Tuning an antibody against the GIY-YIG domain of UvrC

The surface this antibody covers spans helices, strands and loops on the GIY-YIG domain of UvrABC system protein C from Synechococcus sp. The heavy chain faces an acidic loop and a neighboring strand, while the light chain reaches across that strand to a helical patch of arginines and hydrophobic side chains.

The target sequence is: AEPGCYLMRDGDDRILYVGKSKTLRSRVRSYFRSRHDLSPRIRLMTRQVCEIEFIVTDSEAEALALESNLIKNHQPHFNV

The starting antibody Fv is: VH: EVTLKESGPALVKPTQTLTLTCTFSGFSLSTRRMRAGWIRQPPGKALEWLANIKWNDVKFYNPSLKNRLTISKDTSKNQVVLTMTNMDPVDTATYYCARAKGRFFAVWGQGTMVTVSS VL: DIQMTQSPSSLSASVGDRVTITCLASDDIFFFVAWYQQKPGKAPKLLIYAASNLFSGVPSRFSGSGSGTDYTLTISSLQPEDFATYYCQQTLDYPLTFGGGTKVEIK

Folding the sequences together gives this model.
Amino acid sequence: AEPGCYLMRDGDDRILYVGKSKTLRSRVRSYFRSRHDLSPRIRLMTRQVCEIEFIVTDSEAEALALESNLIKNHQPHFNV
Amino acid sequence: EVTLKESGPALVKPTQTLTLTCTFSGFSLSTRRMRAGWIRQPPGKALEWLANIKWNDVKFYNPSLKNRLTISKDTSKNQVVLTMTNMDPVDTATYYCARAKGRFFAVWGQGTMVTVSS
Amino acid sequence: DIQMTQSPSSLSASVGDRVTITCLASDDIFFFVAWYQQKPGKAPKLLIYAASNLFSGVPSRFSGSGSGTDYTLTISSLQPEDFATYYCQQTLDYPLTFGGGTKVEIK
């Protein structure tokens, strides 16, 4: 397990989406494995993703806090 | 439409420093977020990544070239410049500049062949 | 460093054939692979990024798939203009690395 956050960026380094997971590799893989299961909004997002940054944390609690701060600071287009 | 054109010497002697210039047309480097990179290809061989530079002047280099590389941009001339020191015959290759999106290369220049020989 | 092993190194096929080229990464690259076409004496052209996203202007007969370490470029119906060498590139991490290339020859 590798808890933390992932940042999805477009080709010009803009942050499209910030998420958290207790299993970073598995979560990120799921976005691209079966695209027909994704909502139209998420499918639009994945077509724009050119780069993913991982930030590993020591715990799920730290991942949650980090995610909140990143969303607040960056207001990514695809976060609710 | 964005295009890129490489320029520089076709012949370089061993130990000399190579300077290659990539000139962008179709937009201004001073007003656009972009990444650029350099890739080379020895005759008959595979592509080898050399360096990338981002719009905010962050730079990435192929570590296999032992700090022989310097990448920079000159926004007033709309250019990206690669310098490679201590050239050797094994460095003979076609050198390409390219516009990167993230870490892949969406638009390539035509390439310039550089021969390193006495 | 992530190594990309491309296979086959060359192949011959007839117009209309389905052609499959494989790229194996030495570590999980999370779909971050690009595919390029290079014709003799010309610069490479981007075909596919992020494993399966077709780049603008690329014919729909080209497609990409894969996950983890195993990625595939497919040409569903080979055309005479598809004679070229094809390269994969991992786009996950520095240093950026390319596969060795696959030369596709048309019979």

Residues are numbered sequentially along each chain, not by an antibody scheme. All structures here are predicted, and the binding outcomes are computed from them rather than measured. Each mutant is built on and compared with the current lead, initially the starting design.

Light-chain F31Y adds a hydroxyl to a CDR-L1 ring that rests against target Phe32. The variant should bind about as well as the current lead. Tyrosine keeps that contact, hydrogen bonds to the same residue's backbone and reaches target Arg33. Meanwhile, heavy-chain Gly102 loses its hydrogen bond to target Gly11, perhaps offsetting the gains. Phenylalanine stays.

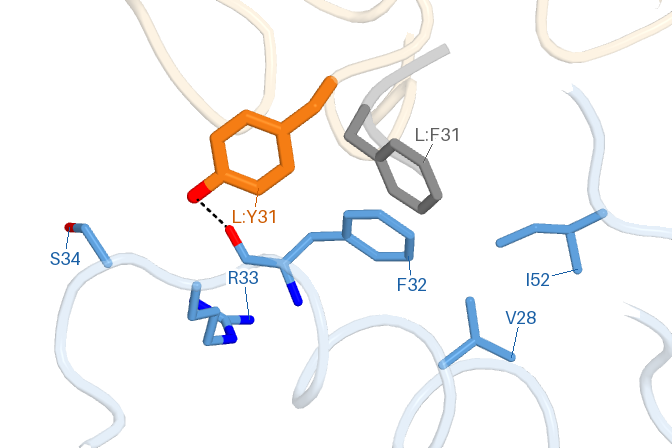
Light-chain F31Y near target Phe32 and Arg33, with the old side chain gray, the new one orange and target residues blue. Only one of the repeated predictions is pictured each time, with dashes for its possible hydrogen bonds; the text follows the consensus of the predictions, so the two can differ.

Heavy-chain G102Y replaces that CDR-H3 glycine, whose backbone pairs with the backbone of target Gly11. The mutation leaves the predicted hold on the target far looser. No reliable pose emerges, so there are no new contacts to inspect, but a large ring may be hard to fit where the backbones approach so closely.

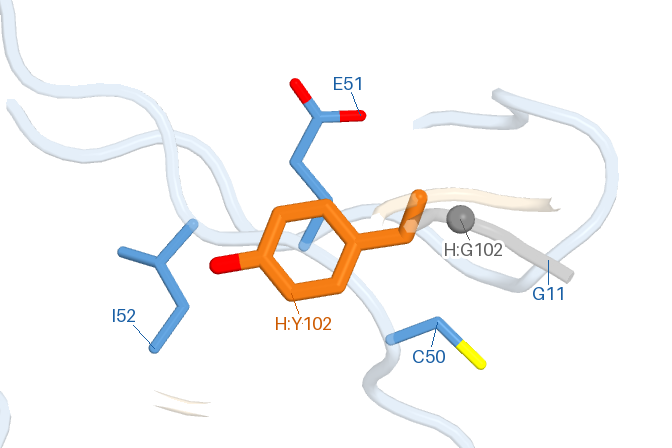
Heavy-chain G102Y with target Gly11, Cys50, Glu51 and Ile52.

Heavy-chain K101R changes the adjacent CDR-H3 lysine, which lies against target Gly11. What it produces in the model is essentially unaltered binding. Arginine keeps the contact and adds a salt bridge to target Asp12. Either positive side chain seems to suit this acidic loop, and lysine is retained.

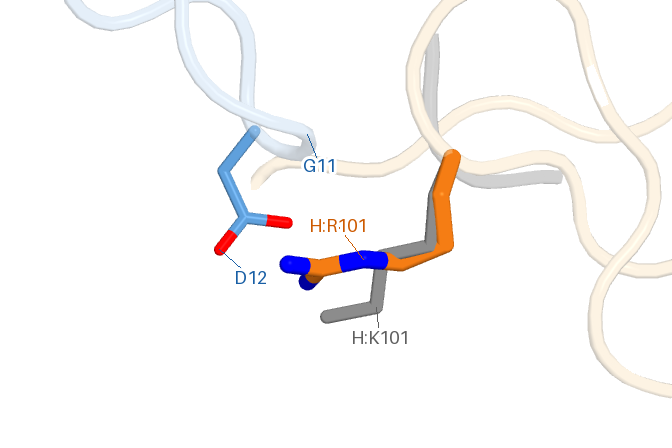
Heavy-chain K101R beside target Gly11 and Asp12.

Heavy-chain G102I puts a branched hydrophobic residue in place of the glycine bonded to target Gly11. This variant should bind far less tightly than the current lead. Its placement on the target is uncertain. Isoleucine branches right next to the backbone, which could crowd the interface or distort CDR-H3.

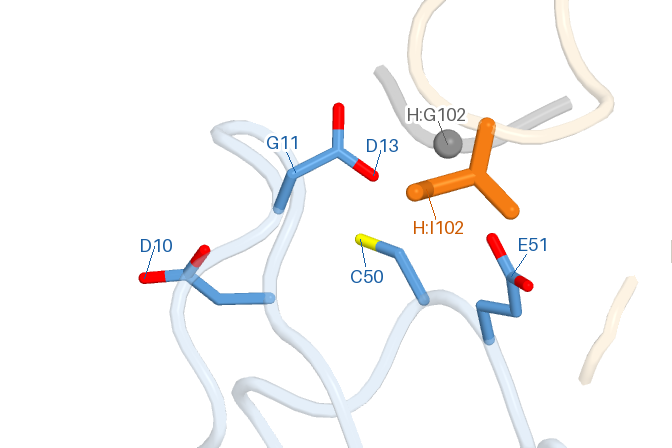
Heavy-chain G102I with target Gly11, Asp13, Cys50 and Glu51.

Heavy-chain G102S gives the same glycine a small polar side chain. It leaves the modelled hold about as it was. Serine preserves the backbone bond to target Gly11 and adds hydrogen bonds to target Glu51 and the Cys50 backbone. However, heavy-chain Lys54 and Trp55 lose their bonds to target Asp13, and heavy-chain Arg99 loses its bridge to target Asp12. A small residue apparently fits, with gains and losses cancelling, and the lead is unchanged.

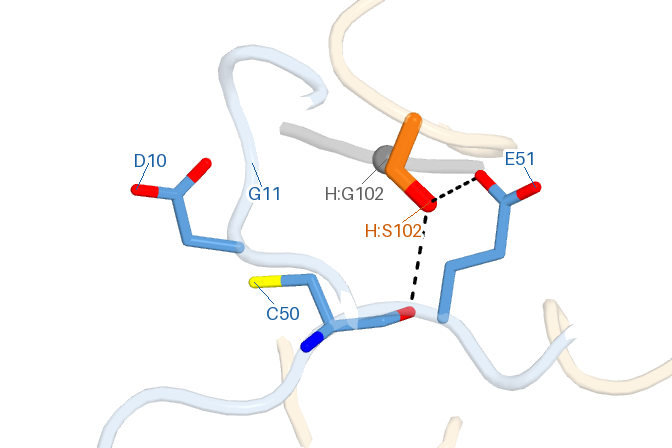
Heavy-chain G102S with target Gly11, Cys50 and Glu51.

Light-chain D27E lengthens a CDR-L1 aspartate that makes no consistent contact with the target. The predicted result is much the same binding. Glutamate finds no steady partner either and carries the same charge, so the target probably sees little difference. Aspartate stays.

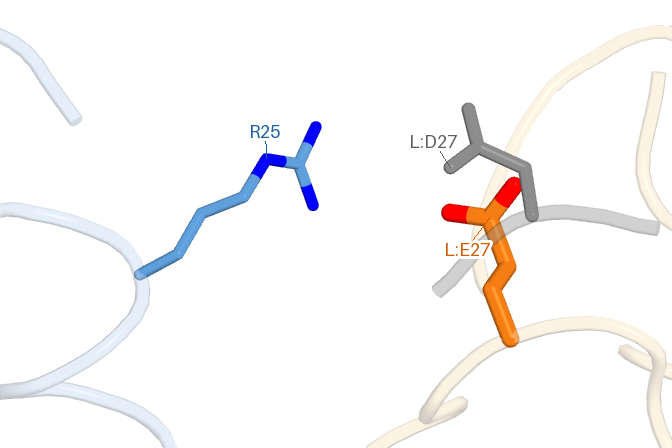
Light-chain D27E with target Arg25.

Light-chain F32L trims a CDR-L1 ring that sits against target Val49, Cys50 and Ile52. The variant should bind more tightly, and it becomes the current lead. Leucine lies along the target strand at Cys50, Glu51 and Ile52, while light-chain Phe30 gains contacts with target Val28, Phe32 and Ile52. The smaller side chain may let CDR-L1 settle more closely, outweighing the loss of salt bridges from heavy-chain Lys54 and Arg99.

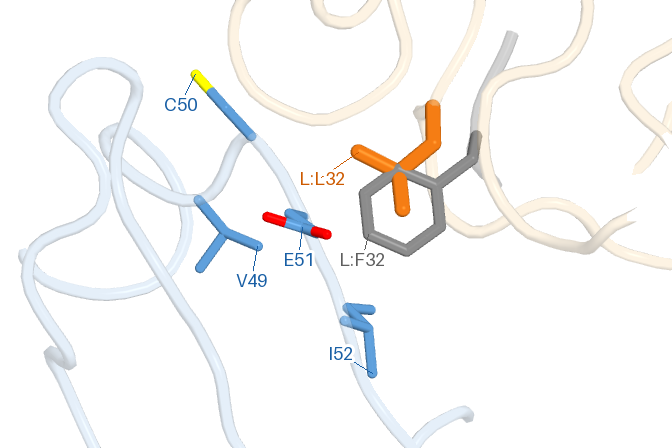
Light-chain F32L beside target Val49, Cys50, Glu51 and Ile52.

Heavy-chain A100G removes a methyl group from a CDR-H3 residue with no lasting target contact. The computed hold stays about where it was. Glycine also remains off the target, although heavy-chain Lys101 regains a contact with target Gly11. The methyl seems to matter little, and the mutation is not carried forward.

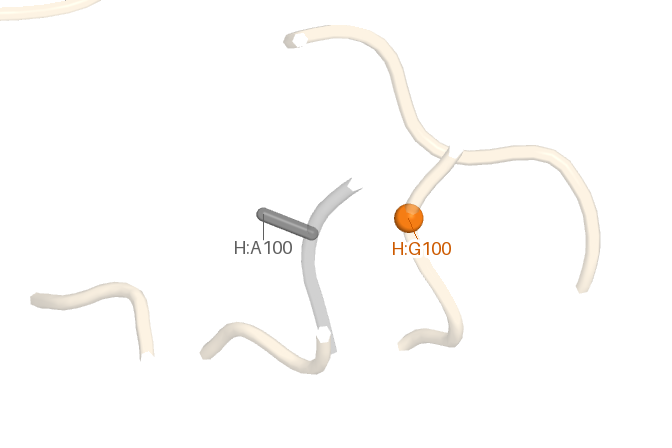
Heavy-chain A100G, with no target residue close enough to draw.

Heavy-chain K101E reverses the charge of a lysine that, in the current lead, forms a salt bridge with target Asp12. What it produces is much weaker predicted binding. Glutamate only grazes target Gly11, and the bridge is gone. A negative charge is probably repelled by this acidic loop, and a restored bridge from heavy-chain Lys54 to target Asp13 does not compensate.

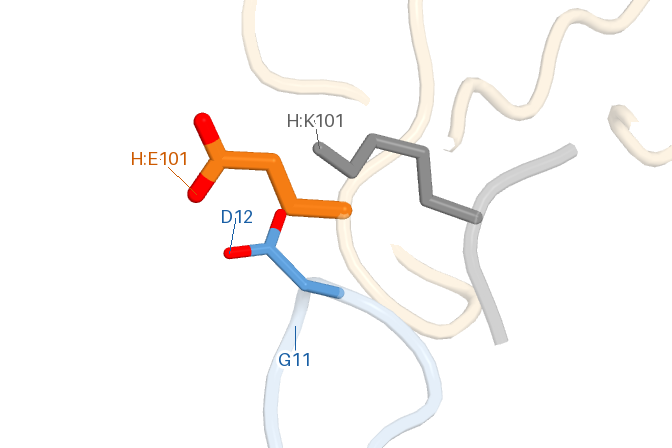
Heavy-chain K101E beside target Gly11 and Asp12.

Heavy-chain G102Y is now made on the lead carrying light-chain F32L, where the glycine just brushes target Glu51. The variant should bind far less tightly. This time tyrosine has a defined position, touching target Arg9, Cys50 and Glu51 and hydrogen bonding to the target backbone from Asp10 to Asp13. Yet heavy-chain Lys101 loses its bridge to target Asp12. Making room for the ring plausibly costs more than its contacts return.

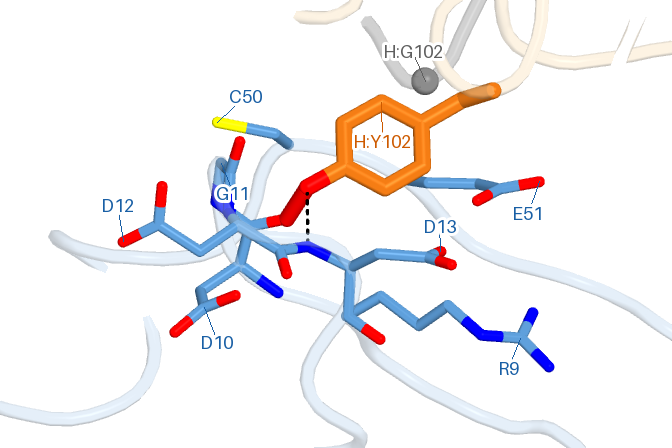
Heavy-chain G102Y with target Arg9 through Asp13, Cys50 and Glu51.

Heavy-chain F104Y adds a hydroxyl to a CDR-H3 ring that has no stable target contact in this lead. It leaves the expected hold looser. Tyrosine meets target Cys50, and heavy-chain Gly102 recovers its backbone bond to target Gly11, but light-chain Asp93 loses a salt bridge to target Arg25. The cost may come from a shift in how this particular lead sits, more than from the hydroxyl itself.

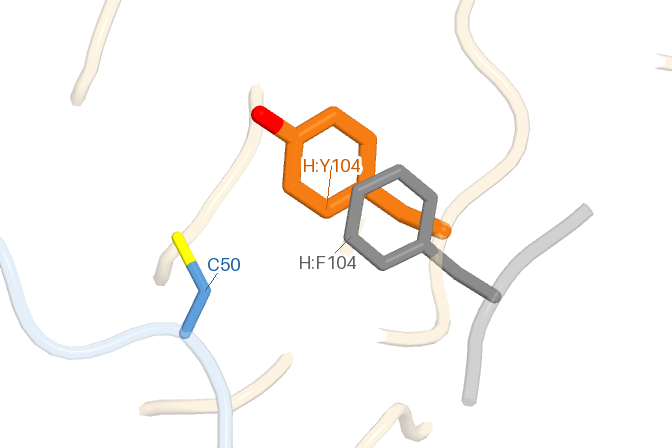
Heavy-chain F104Y near target Cys50.

Heavy-chain K101F swaps the lysine paired with target Asp12 for an uncharged ring. The modelled result is weaker binding. Phenylalanine leans on target Gly11 but cannot form the salt bridge, and the CDR-L1 packing rearranges. Charge likely explains the pattern at this position: positive residues fare alike, a neutral one worse and a negative one far worse.

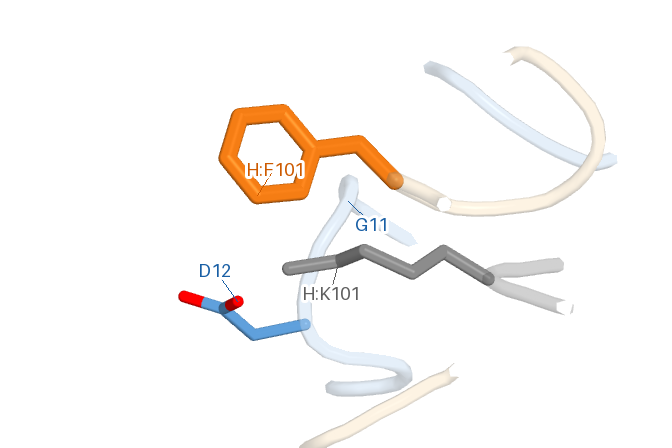
Heavy-chain K101F beside target Gly11 and Asp12.

Light-chain F30M replaces the CDR-L1 ring that touches target Val28, Arg29, Phe32 and Ile52. This variant should bind more tightly, and it takes over as the current lead. Methionine keeps the helix contacts but gives up target Ile52, and light-chain Leu32 comes away from target Glu51. The contacts alone do not explain the gain, though a flexible side chain may follow the helix surface more comfortably than a rigid ring.

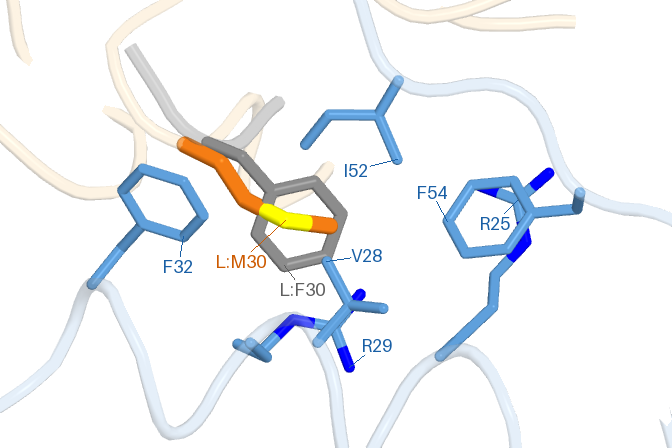
Light-chain F30M with target Val28, Arg29, Phe32 and Ile52.

Heavy-chain R103L changes a CDR-H3 arginine that lies along target Glu51 and forms a salt bridge with it. The mutation leaves the predicted hold looser. Leucine makes no steady contact, and heavy-chain Arg33 ends up near the like charge of target Arg9. The position appears to need arginine's reach and positive charge.

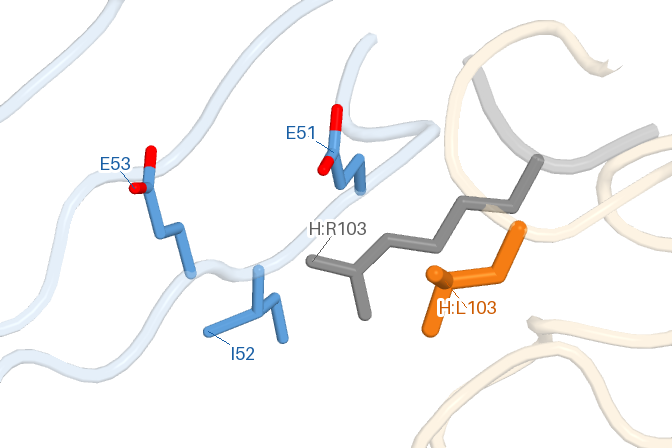
Heavy-chain R103L with target Glu51, Ile52 and Glu53.

Heavy-chain G102A adds a methyl group to the glycine, which still only skims target Glu51. What it produces is tighter computed binding, making this mutant the current lead. Alanine nestles against target Cys50 with no contacts lost elsewhere. A methyl probably fills a small space without the bulk of isoleucine or tyrosine, or serine's need for hydrogen bond partners.

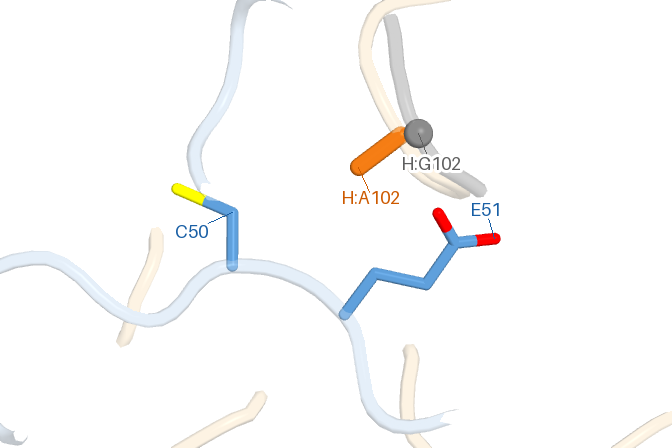
Heavy-chain G102A beside target Cys50 and Glu51.

Heavy-chain F104Y is tested on this lead, where the phenylalanine now rests on target Cys50. The variant should bind about equally well. Tyrosine makes only glancing contact with target Gly11 and Cys50, while heavy-chain Ala102 picks up target Glu51. The hydroxyl's effect seems to depend on its surroundings, but it helps in neither setting, and phenylalanine stays.

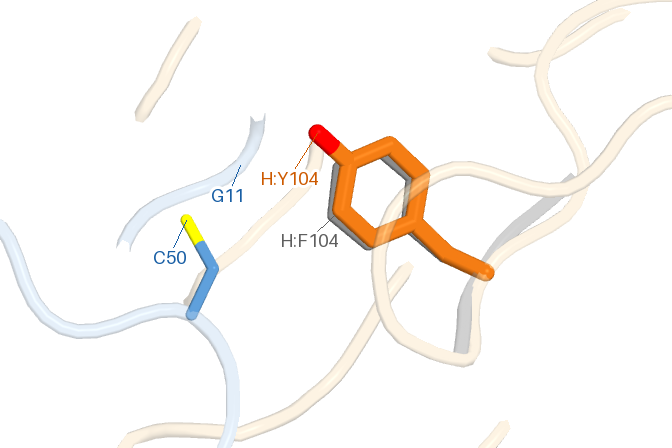
Heavy-chain F104Y with target Gly11 and Cys50.

Light-chain Y49F removes the hydroxyl from a framework tyrosine that also touches target Cys50. It leaves the modelled hold essentially as it was. Phenylalanine makes the same contact, suggesting that the ring does the work. Tyrosine is retained.

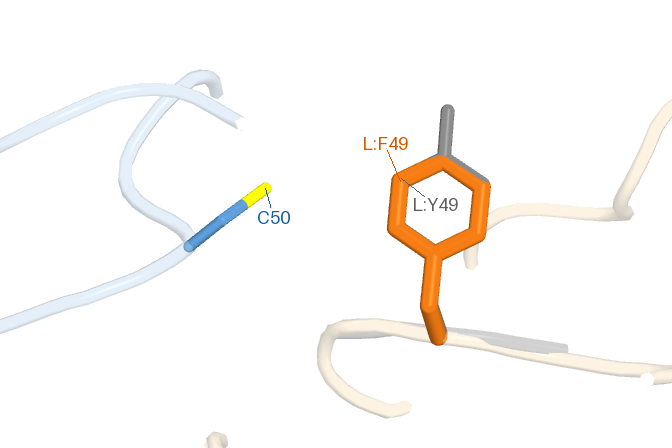
Light-chain Y49F beside target Cys50.

The best design overall carries light-chain F30M+F32L and heavy-chain G102A. It is predicted to bind far more tightly than the starting design, with a confidently modelled interface.

Its sequence is: VH: EVTLKESGPALVKPTQTLTLTCTFSGFSLSTRRMRAGWIRQPPGKALEWLANIKWNDVKFYNPSLKNRLTISKDTSKNQVVLTMTNMDPVDTATYYCARAKARFFAVWGQGTMVTVSS VL: DIQMTQSPSSLSASVGDRVTITCLASDDIMFLVAWYQQKPGKAPKLLIYAASNLFSGVPSRFSGSGSGTDYTLTISSLQPEDFATYYCQQTLDYPLTFGGGTKVEIK

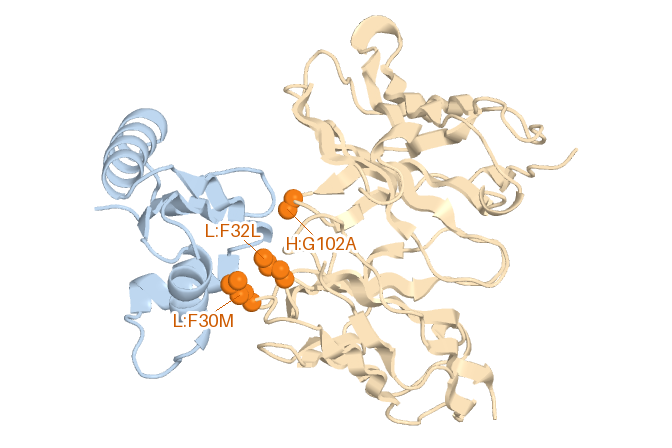
The final complex, with the target pale blue, the antibody pale orange and the side chains from light-chain F30M+F32L and heavy-chain G102A as orange spheres.

The predictions favor a binder that matches this target's charges. Positive side chains suit the acidic side, where heavy-chain Lys101 pairs with target Asp12, heavy-chain Arg103 with target Glu51, and heavy-chain Arg35 with target Asp13 and Glu51. On the helical side, light-chain Asp27 and Asp28 meet target Arg29, and light-chain Asp93 meets target Arg25, although no mutant directly tests the need for those negative charges.

Between these regions, the models favor hydrophobic side chains of modest size: methionine at light-chain 30 against the helix, leucine at light-chain 32 against target Cys50 and Ile52, and alanine at heavy-chain 102 against target Cys50. Rings at light-chain 31 and 49 and heavy-chain 104 complete the packing, with no predicted benefit from a hydroxyl.

The predictions argue against bulk at heavy-chain 102, against removing the positive charge at heavy-chain 101 or 103, and especially against reversing it at 101. On this surface, they appear to reward a comfortable fit more than extra contacts.